# Editing a nanobody against a DUF4783 domain-containing protein

The target was a DUF4783 domain-containing protein from a Saprospiraceae bacterium, and the sequence used may represent a single domain of it.

Target sequence: MRLPLIVVLSIFGLSAQTQGFSNFLDLMRKSDLNSMAEMMDQRMQYCFNDQIEIADKSVVIKALKAFLDRNVPKSIQPVHKGNSKGDDSSFTIATMESLNGRKYRIYLYGEAVHSKFLIKELRIDPL

The binder was a nanobody (VHH) of 125 residues.

Starting sequence: DVQLVESGGGLVNPGGSLRLSCAASGRTFSDYTAGWFRQAPGKEREFVVAIDYNDATVDAVSLEGRFTISRDNAKNTVYLQINSLRPEDTAVYYCASVRGLAVPGGVDLSSYDYWGQGTLVTVSS

Computed backbone of the complex, before any changes:
Amino acid sequence: MRLPLIVVLSIFGLSAQTQGFSNFLDLMRKSDLNSMAEMMDQRMQYCFNDQIEIADKSVVIKALKAFLDRNVPKSIQPVHKGNSKGDDSSFTIATMESLNGRKYRIYLYGEAVHSKFLIKELRIDPL
Amino acid sequence: DVQLVESGGGLVNPGGSLRLSCAASGRTFSDYTAGWFRQAPGKEREFVVAIDYNDATVDAVSLEGRFTISRDNAKNTVYLQINSLRPEDTAVYYCASVRGLAVPGGVDLSSYDYWGQGTLVTVSS
């Protein structure tokens, strides 16, 4: 199969997890909440402004809509990426500047679930 | 107290590779998160890569995966492998450590309690 050779070549390119986060951040730039929900696990941990909660993704999407309505993205740039031992899970840290001039740190955590990469945690903290 | 000593810096050609070492004394790295930071002339110290006590890692996206951290607990040493060296990688490289921190927190300079004195890497142009 070609897939093992593609994995070797990806040493010089984006990993599958990095591409998943890049796709999710692109959807966030567009405020495409329905497509973002398709990338989320059914139960999520989220934290907007100090409140850590575990909820169904529909609750997280509602909170995210409220945030993005108040903070329309001007730019979102990934700055750090991380992996667990064995690469079963990963995270990214991005910076966001909104059109209102406020800046945020975005933390995304994801895992492979039944061969599908899903976002399981979303944090947004003011900078 | 933990004392950190970096070594392995020097003059290298563009495209080359270099391995930096950070040896700890006083306590083992097995309970610690270790990070590498760098400071280019006239610039602020910036994050490069970190490894926590569970061997999870985090690195700066801008460095394009060219920087790899590893740990050898038997030697109480952390390594930074730098590949595909570029002139903009010229900097003093610092090792830092802190007890018990998970790697997402390791991207911030303020998270670290112990710092080495640095080792200079110069990439010729």

Residues are numbered sequentially along each chain, without an antibody numbering scheme. All structures and effects on binding described here are a prediction model's presumably reasonable guesses, and none was measured.

The site lay mostly on the target's strands. One ran from P78 to N83 and led into a loop holding S84 and K85, while F91, I93, R105, Y107 and R123 offered a mix of hydrophobic surface and positive charge.

In the starting design, binder T57, D59 and V61 formed backbone hydrogen bonds with target N83, K81 and V79, respectively, much as neighbouring strands pair in a sheet. The binder's CDR3 loop rested against target H80, F91, I93 and Y107, and acidic binder residues formed salt bridges with target K81, K85 and R105.

## Trial 1: P104Q

Binder P104, in CDR3, lay against the rings of target F91 and Y107, and the edit replaced it with glutamine. Of the two, the starting design and the P104Q variant, the better predicted binder was the variant, which became the best design so far.

Q104 touched the same rings, so the contacts alone did not explain the gain. Glutamine may have relaxed the backbone constraint of proline while offering a flexible side chain to the aromatic surface.

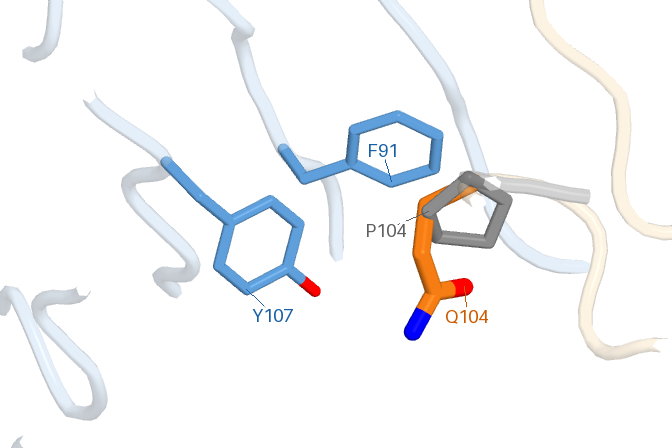
P104Q beside target F91 and Y107, with the old side chain in gray, the new one in orange and target residues in blue. Only one of the repeated predictions is pictured each time, with dashes for its possible hydrogen bonds; a bond that most other predictions lack is treated as absent in the text.

## Trial 2: A56K

Binder A56, in CDR2, only grazed target N83, S84 and K85. If A56K were made, the model suggested, binding would probably be severely compromised. The edit was dropped.

The variant could not be placed on the target with confidence. A long, positive side chain may have crowded the target loop and repelled its K85. A residue that makes little contact is not necessarily free to change.

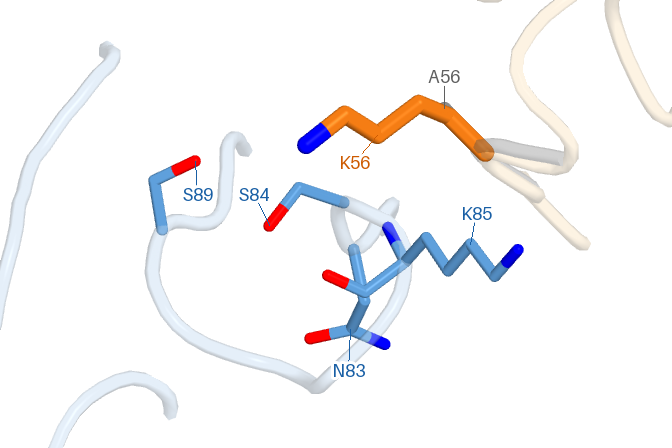
A56K, with the variant laid onto the earlier design's pose, near target N83, S84, K85 and S89.

## Trial 3: D59I

Binder D59, in CDR2, lay against target K81 and held it through a salt bridge and a backbone hydrogen bond. In this model, D59I appeared to leave the binder better at binding the target, and it was carried forward with P104Q.

I59 kept only the backbone bond, and binder V61 also lost its packing against target K81. However, binder framework residue E64 now met that lysine and formed a salt bridge with it. The aspartate was probably dispensable because another acid could take over, and isoleucine's preference for extended backbone may have steadied the strand pairing.

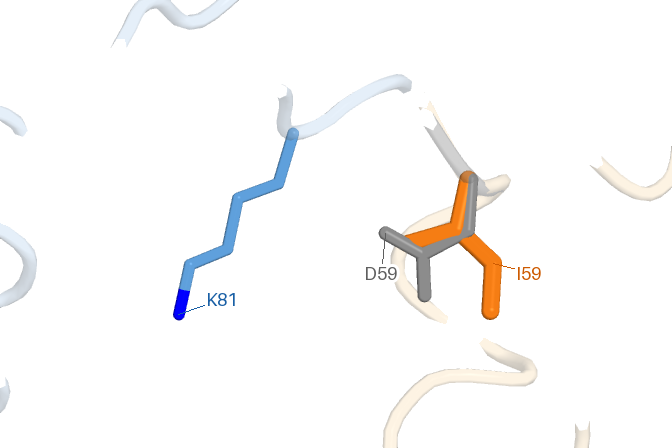
D59I beside target K81.

## Trial 4: D55Q+A56T+V107M

In the binder's CDR2, D55 formed a salt bridge with target K85 and A56 skimmed the same loop, while V107 in CDR3 sat against target H80 and I93. Against the best design so far, D55Q+A56T+V107M was predicted to make a much poorer binder, and it was discarded.

Q55 still touched target K85 without the charge pairing, T56 met target S84, and M107 kept target H80 but lost I93. The salt bridge from binder D108 to target R105 also disappeared. Any of these changes could have contributed, and the trial did not separate them.

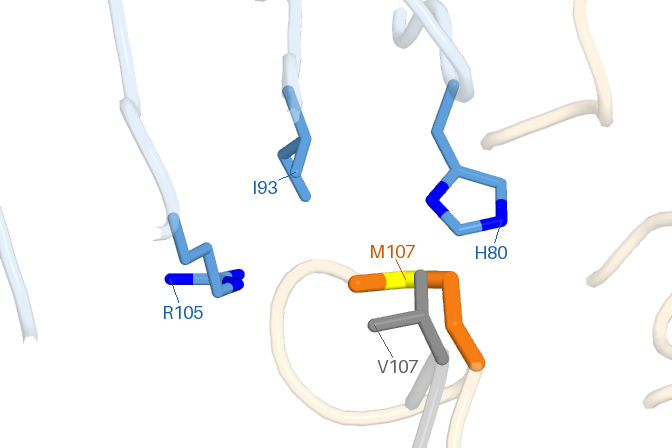
V107M with target H80, I93 and R105.

## Trial 5: D108E

Binder D108, in CDR3, formed a salt bridge with target R105, and the edit lengthened it by one carbon. Between the best design so far and the D108E variant, the better predicted binder was the existing design, so aspartate stayed.

E108 still made the bridge, leaving no lost contact to explain the decline. The longer, more flexible acid may have reached the arginine with poorer geometry.

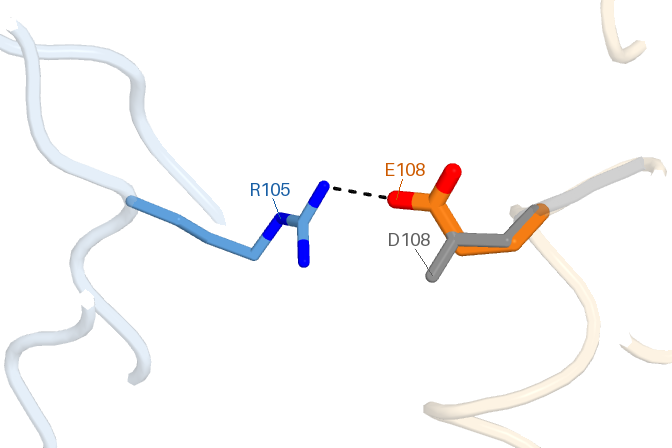
D108E beside target R105.

## Trial 6: V58E

Binder V58, in CDR2, was tucked against target G82 and F91. If V58E were made, predicted binding would probably suffer greatly. Valine was retained.

The model found no reliable arrangement for this complex. A glycine and a phenylalanine ring offer nothing to balance a negative charge, so burying glutamate there was probably costly.

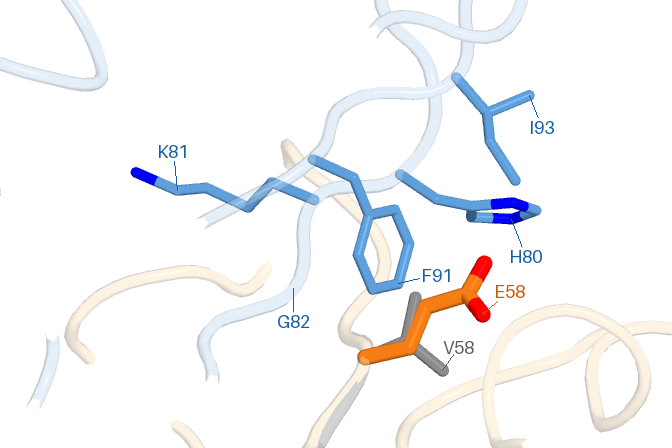
V58E with target H80, K81, G82, F91 and I93.

## Trial 7: Q104F

Binder Q104 rested on target F91 and Y107, and this edit gave it a ring of its own. In this model, Q104F appeared to leave the nanobody worse at binding, and it was not kept.

F104 touched both target rings and also reached target R123, so wider contact did not mean a better design. The rigid ring may have fitted less comfortably than glutamine, or the polar amide may have better suited a patch bordered by charges.

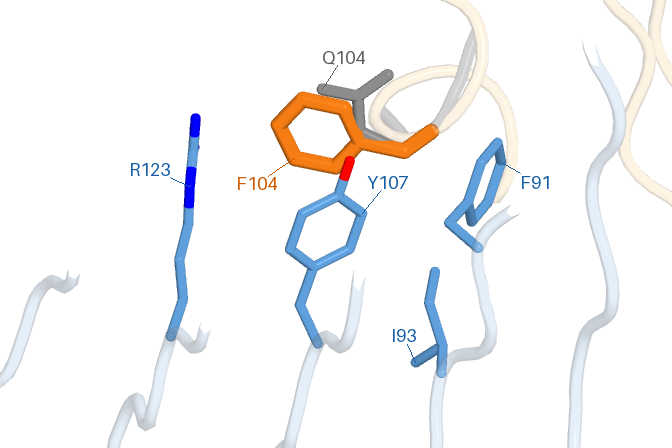
Q104F with target F91, I93, Y107 and R123.

## Trial 8: N54Y

Binder N54, in CDR2, sat at the rim of the interface in marginal contact with target K85. Compared with the best design so far, N54Y was predicted to give a poorer binder, and asparagine remained.

Y54 made the same faint contact, which left the result unexplained. An effect on the shape of CDR2 was one possibility, since asparagine often suits tight turns.

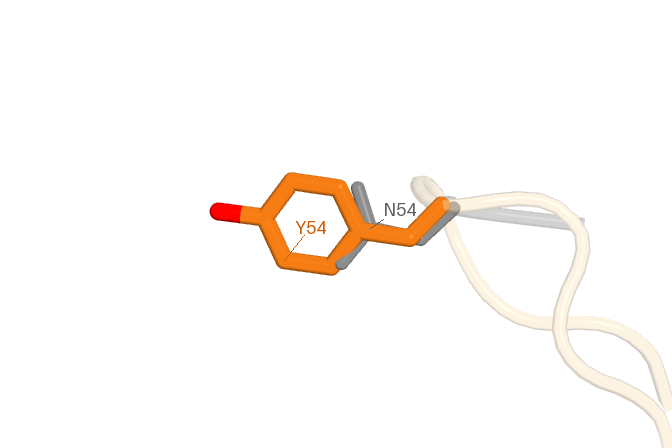
N54Y, with no target residue close enough to be drawn.

## Trial 9: D55F+T57Y+V58I

These edits all enlarged CDR2 residues. Binder D55 paired with target K85, T57 bonded to the backbone of target N83, and V58 lay on target G82 and F91. Of the best design so far and this variant, the former was by far the better predicted binder, so none of the edits was kept.

F55 touched target K85 but could not form a salt bridge. Y57 kept its backbone bond and leaned on target N83, I58 spread onto target H80, K81 and I93, and binder V61 regained target K81. The added bulk may have strained the strand pairing, though no single edit could be blamed.

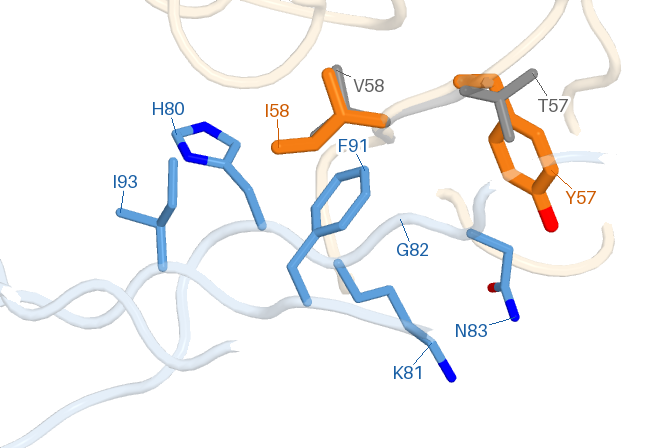
V58I and T57Y with target H80, K81, G82, N83, F91 and I93.

## Trial 10: D108P

This edit put proline in place of binder D108, the partner of target R105. If D108P were made, binding would be expected to weaken sharply. The edit was rejected.

No dependable binding mode emerged. Proline removes the charge and restricts the backbone, so it may have both broken the salt bridge and distorted CDR3.

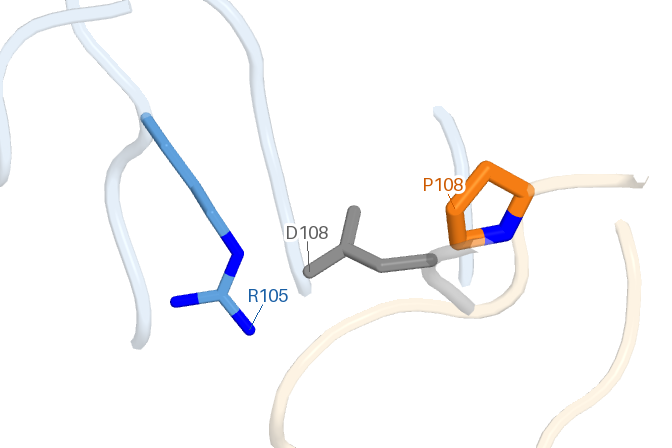
D108P beside target R105.

## Trial 11: A56F

Binder A56, lightly brushing target N83, S84 and K85, was changed to phenylalanine. In this model, A56F appeared to leave the binder worse at binding the target, and it was set aside.

F56 pressed against target S84 and K85, but the closer contact brought no benefit. Together with A56K, this suggested that large side chains fitted poorly here, even without a charge.

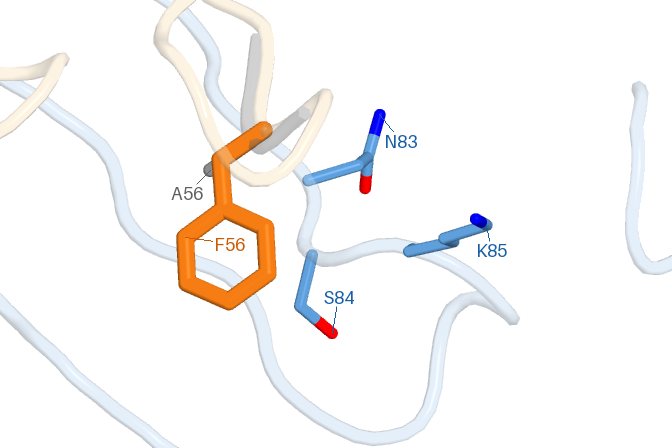
A56F with target N83, S84 and K85.

## Trial 12: N54K+A56G+Q104Y

Binder N54 and A56 lay at the fringe of the target's K85 loop, while binder Q104 contacted target F91 and Y107. Against the best design so far, N54K+A56G+Q104Y was predicted to produce a poorer binder, and the set was dropped.

K54 and G56 remained peripheral. Y104 added contact with target I93, and binder V61 again met target K81. An aromatic residue at binder position 104 had already fared poorly alone, and K54 may have repelled target K85, but neither explanation was isolated here.

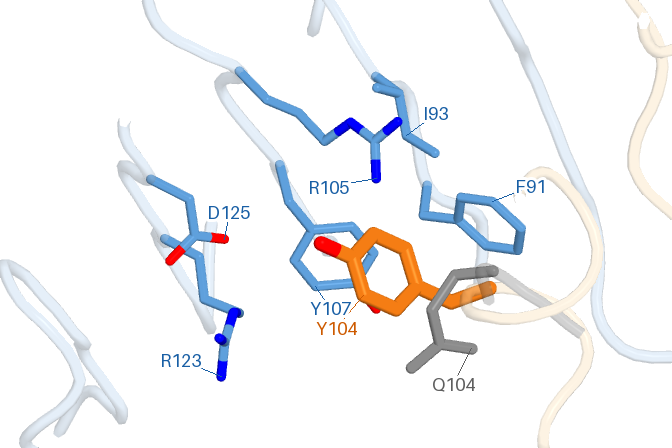
Q104Y with target F91, I93, R105, Y107, R123 and D125.

## Trial 13: A56G+V103L+G105Y

Binder A56 grazed target N83, S84 and K85. In the binder's CDR3, V103 lay on target F91 and G105 had no consistent partner. Of the two designs, the better predicted binder was the A56G+V103L+G105Y variant, which became the best design so far.

The contacts changed little: G56 still skimmed the same residues, L103 stayed on target F91, and Y105 just reached target R123. Leucine may have covered the ring better, or glycine may have eased the CDR2 turn. The gain could be credited only to the set, particularly as A56G had also appeared in a losing combination.

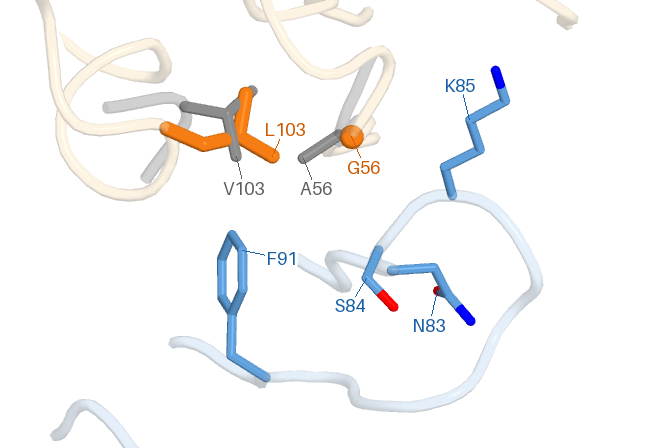
A56G and V103L with target N83, S84, K85 and F91.

## Trial 14: D55Q

Binder D55 lay against target K85 and formed a salt bridge with it. If D55Q were made, predicted binding would probably be about the same. The best design so far kept its aspartate.

Q55 preserved the contact and lost the bridge. That charge pairing apparently contributed little, as is common where water competes for both partners. This also hinted that D55Q alone had not caused the large decline in trial 4, although the surrounding design had since changed.

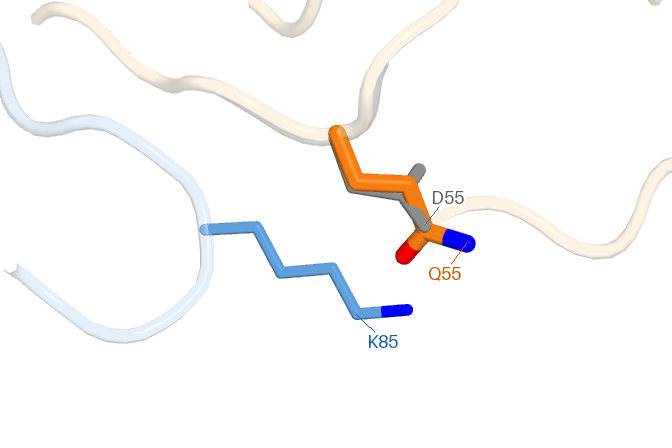
D55Q beside target K85.

## Trial 15: D55E+L103M+Y105F

Binder D55 paired with target K85, L103 covered target F91, and Y105 lightly touched target R123. In this model, D55E+L103M+Y105F appeared to leave the binder no better or worse at binding, and it was not adopted.

E55 kept the salt bridge and M103 stayed on target F91. F105 made no persistent contact, and binder Q104 lost touch with target F91. These positions seemed to tolerate conservative changes, though opposing effects could have cancelled.

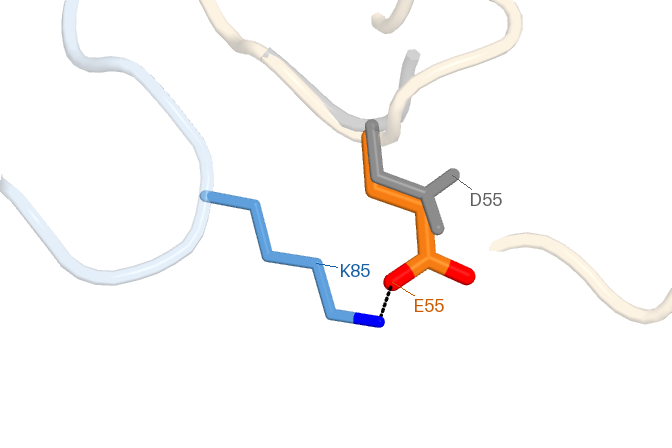
D55E beside target K85.

## Trial 16: V58I+Q104L+D108N

Binder V58 sat on target G82 and F91, Q104 rested on target F91 and Y107, and D108 paired with target R105. Against the best design so far, V58I+Q104L+D108N was predicted to make a far poorer binder, and it was discarded.

I58 added target H80, L104 kept only target Y107, and N108 had no stable partner. Binder V107 also lost target I93. Losing the bridge to target R105 was a plausible cause, consistent with trials 4 and 10, but V58I had also featured in a large decline, so the blame could not be assigned.

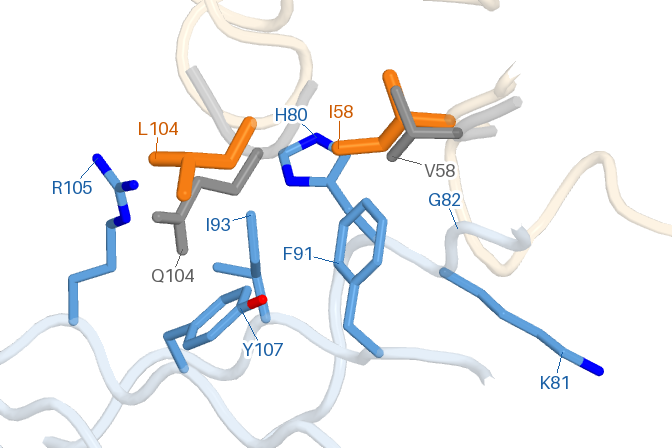
V58I and Q104L with target H80, K81, G82, F91, I93, R105 and Y107.

## The final design

The best design overall came from trial 13 and carried A56G+D59I+V103L+P104Q+G105Y. It was predicted to bind far better than the starting design, and its interface was modelled with confidence.

Final sequence: DVQLVESGGGLVNPGGSLRLSCAASGRTFSDYTAGWFRQAPGKEREFVVAIDYNDGTVIAVSLEGRFTISRDNAKNTVYLQINSLRPEDTAVYYCASVRGLALQYGVDLSSYDYWGQGTLVTVSS

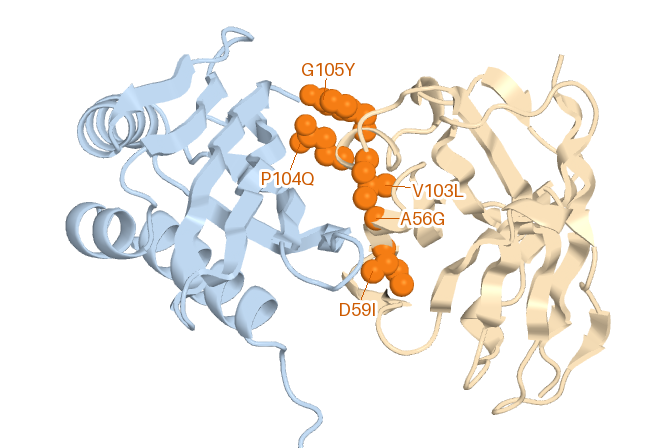
The whole final complex, with the target in pale blue, the binder in pale orange and side chains that differ from the start as orange spheres.

## What this target wants from a binder

The predictions favored a binder that paired its backbone with the target's strand, through binder positions 57, 59 and 61 opposite target N83, K81 and V79. Within that stretch, compact, hydrophobic V58 suited target G82 and F91. Isoleucine was preferred to aspartate at binder position 59, with binder E64 supplying the charge partner for target K81.

Beside the strand, the favored design placed binder F47 on target H80, binder L103 on target F91, and binder V107 on target H80 and I93. Glutamine was the best residue tried at binder position 104, against target F91 and Y107. Binder position 108 did best with aspartate facing target R105, where even glutamate fell short. By contrast, the salt bridge from binder D55 to target K85 appeared optional.

On the binder, the predictions argued against a negative charge at 58, bulky residues at 54 and 56, aromatic rings at 104, and replacing the aspartate at 108. Several larger side chains touched more of the target in designs that fared worse, so added contact alone was a poor guide to predicted binding.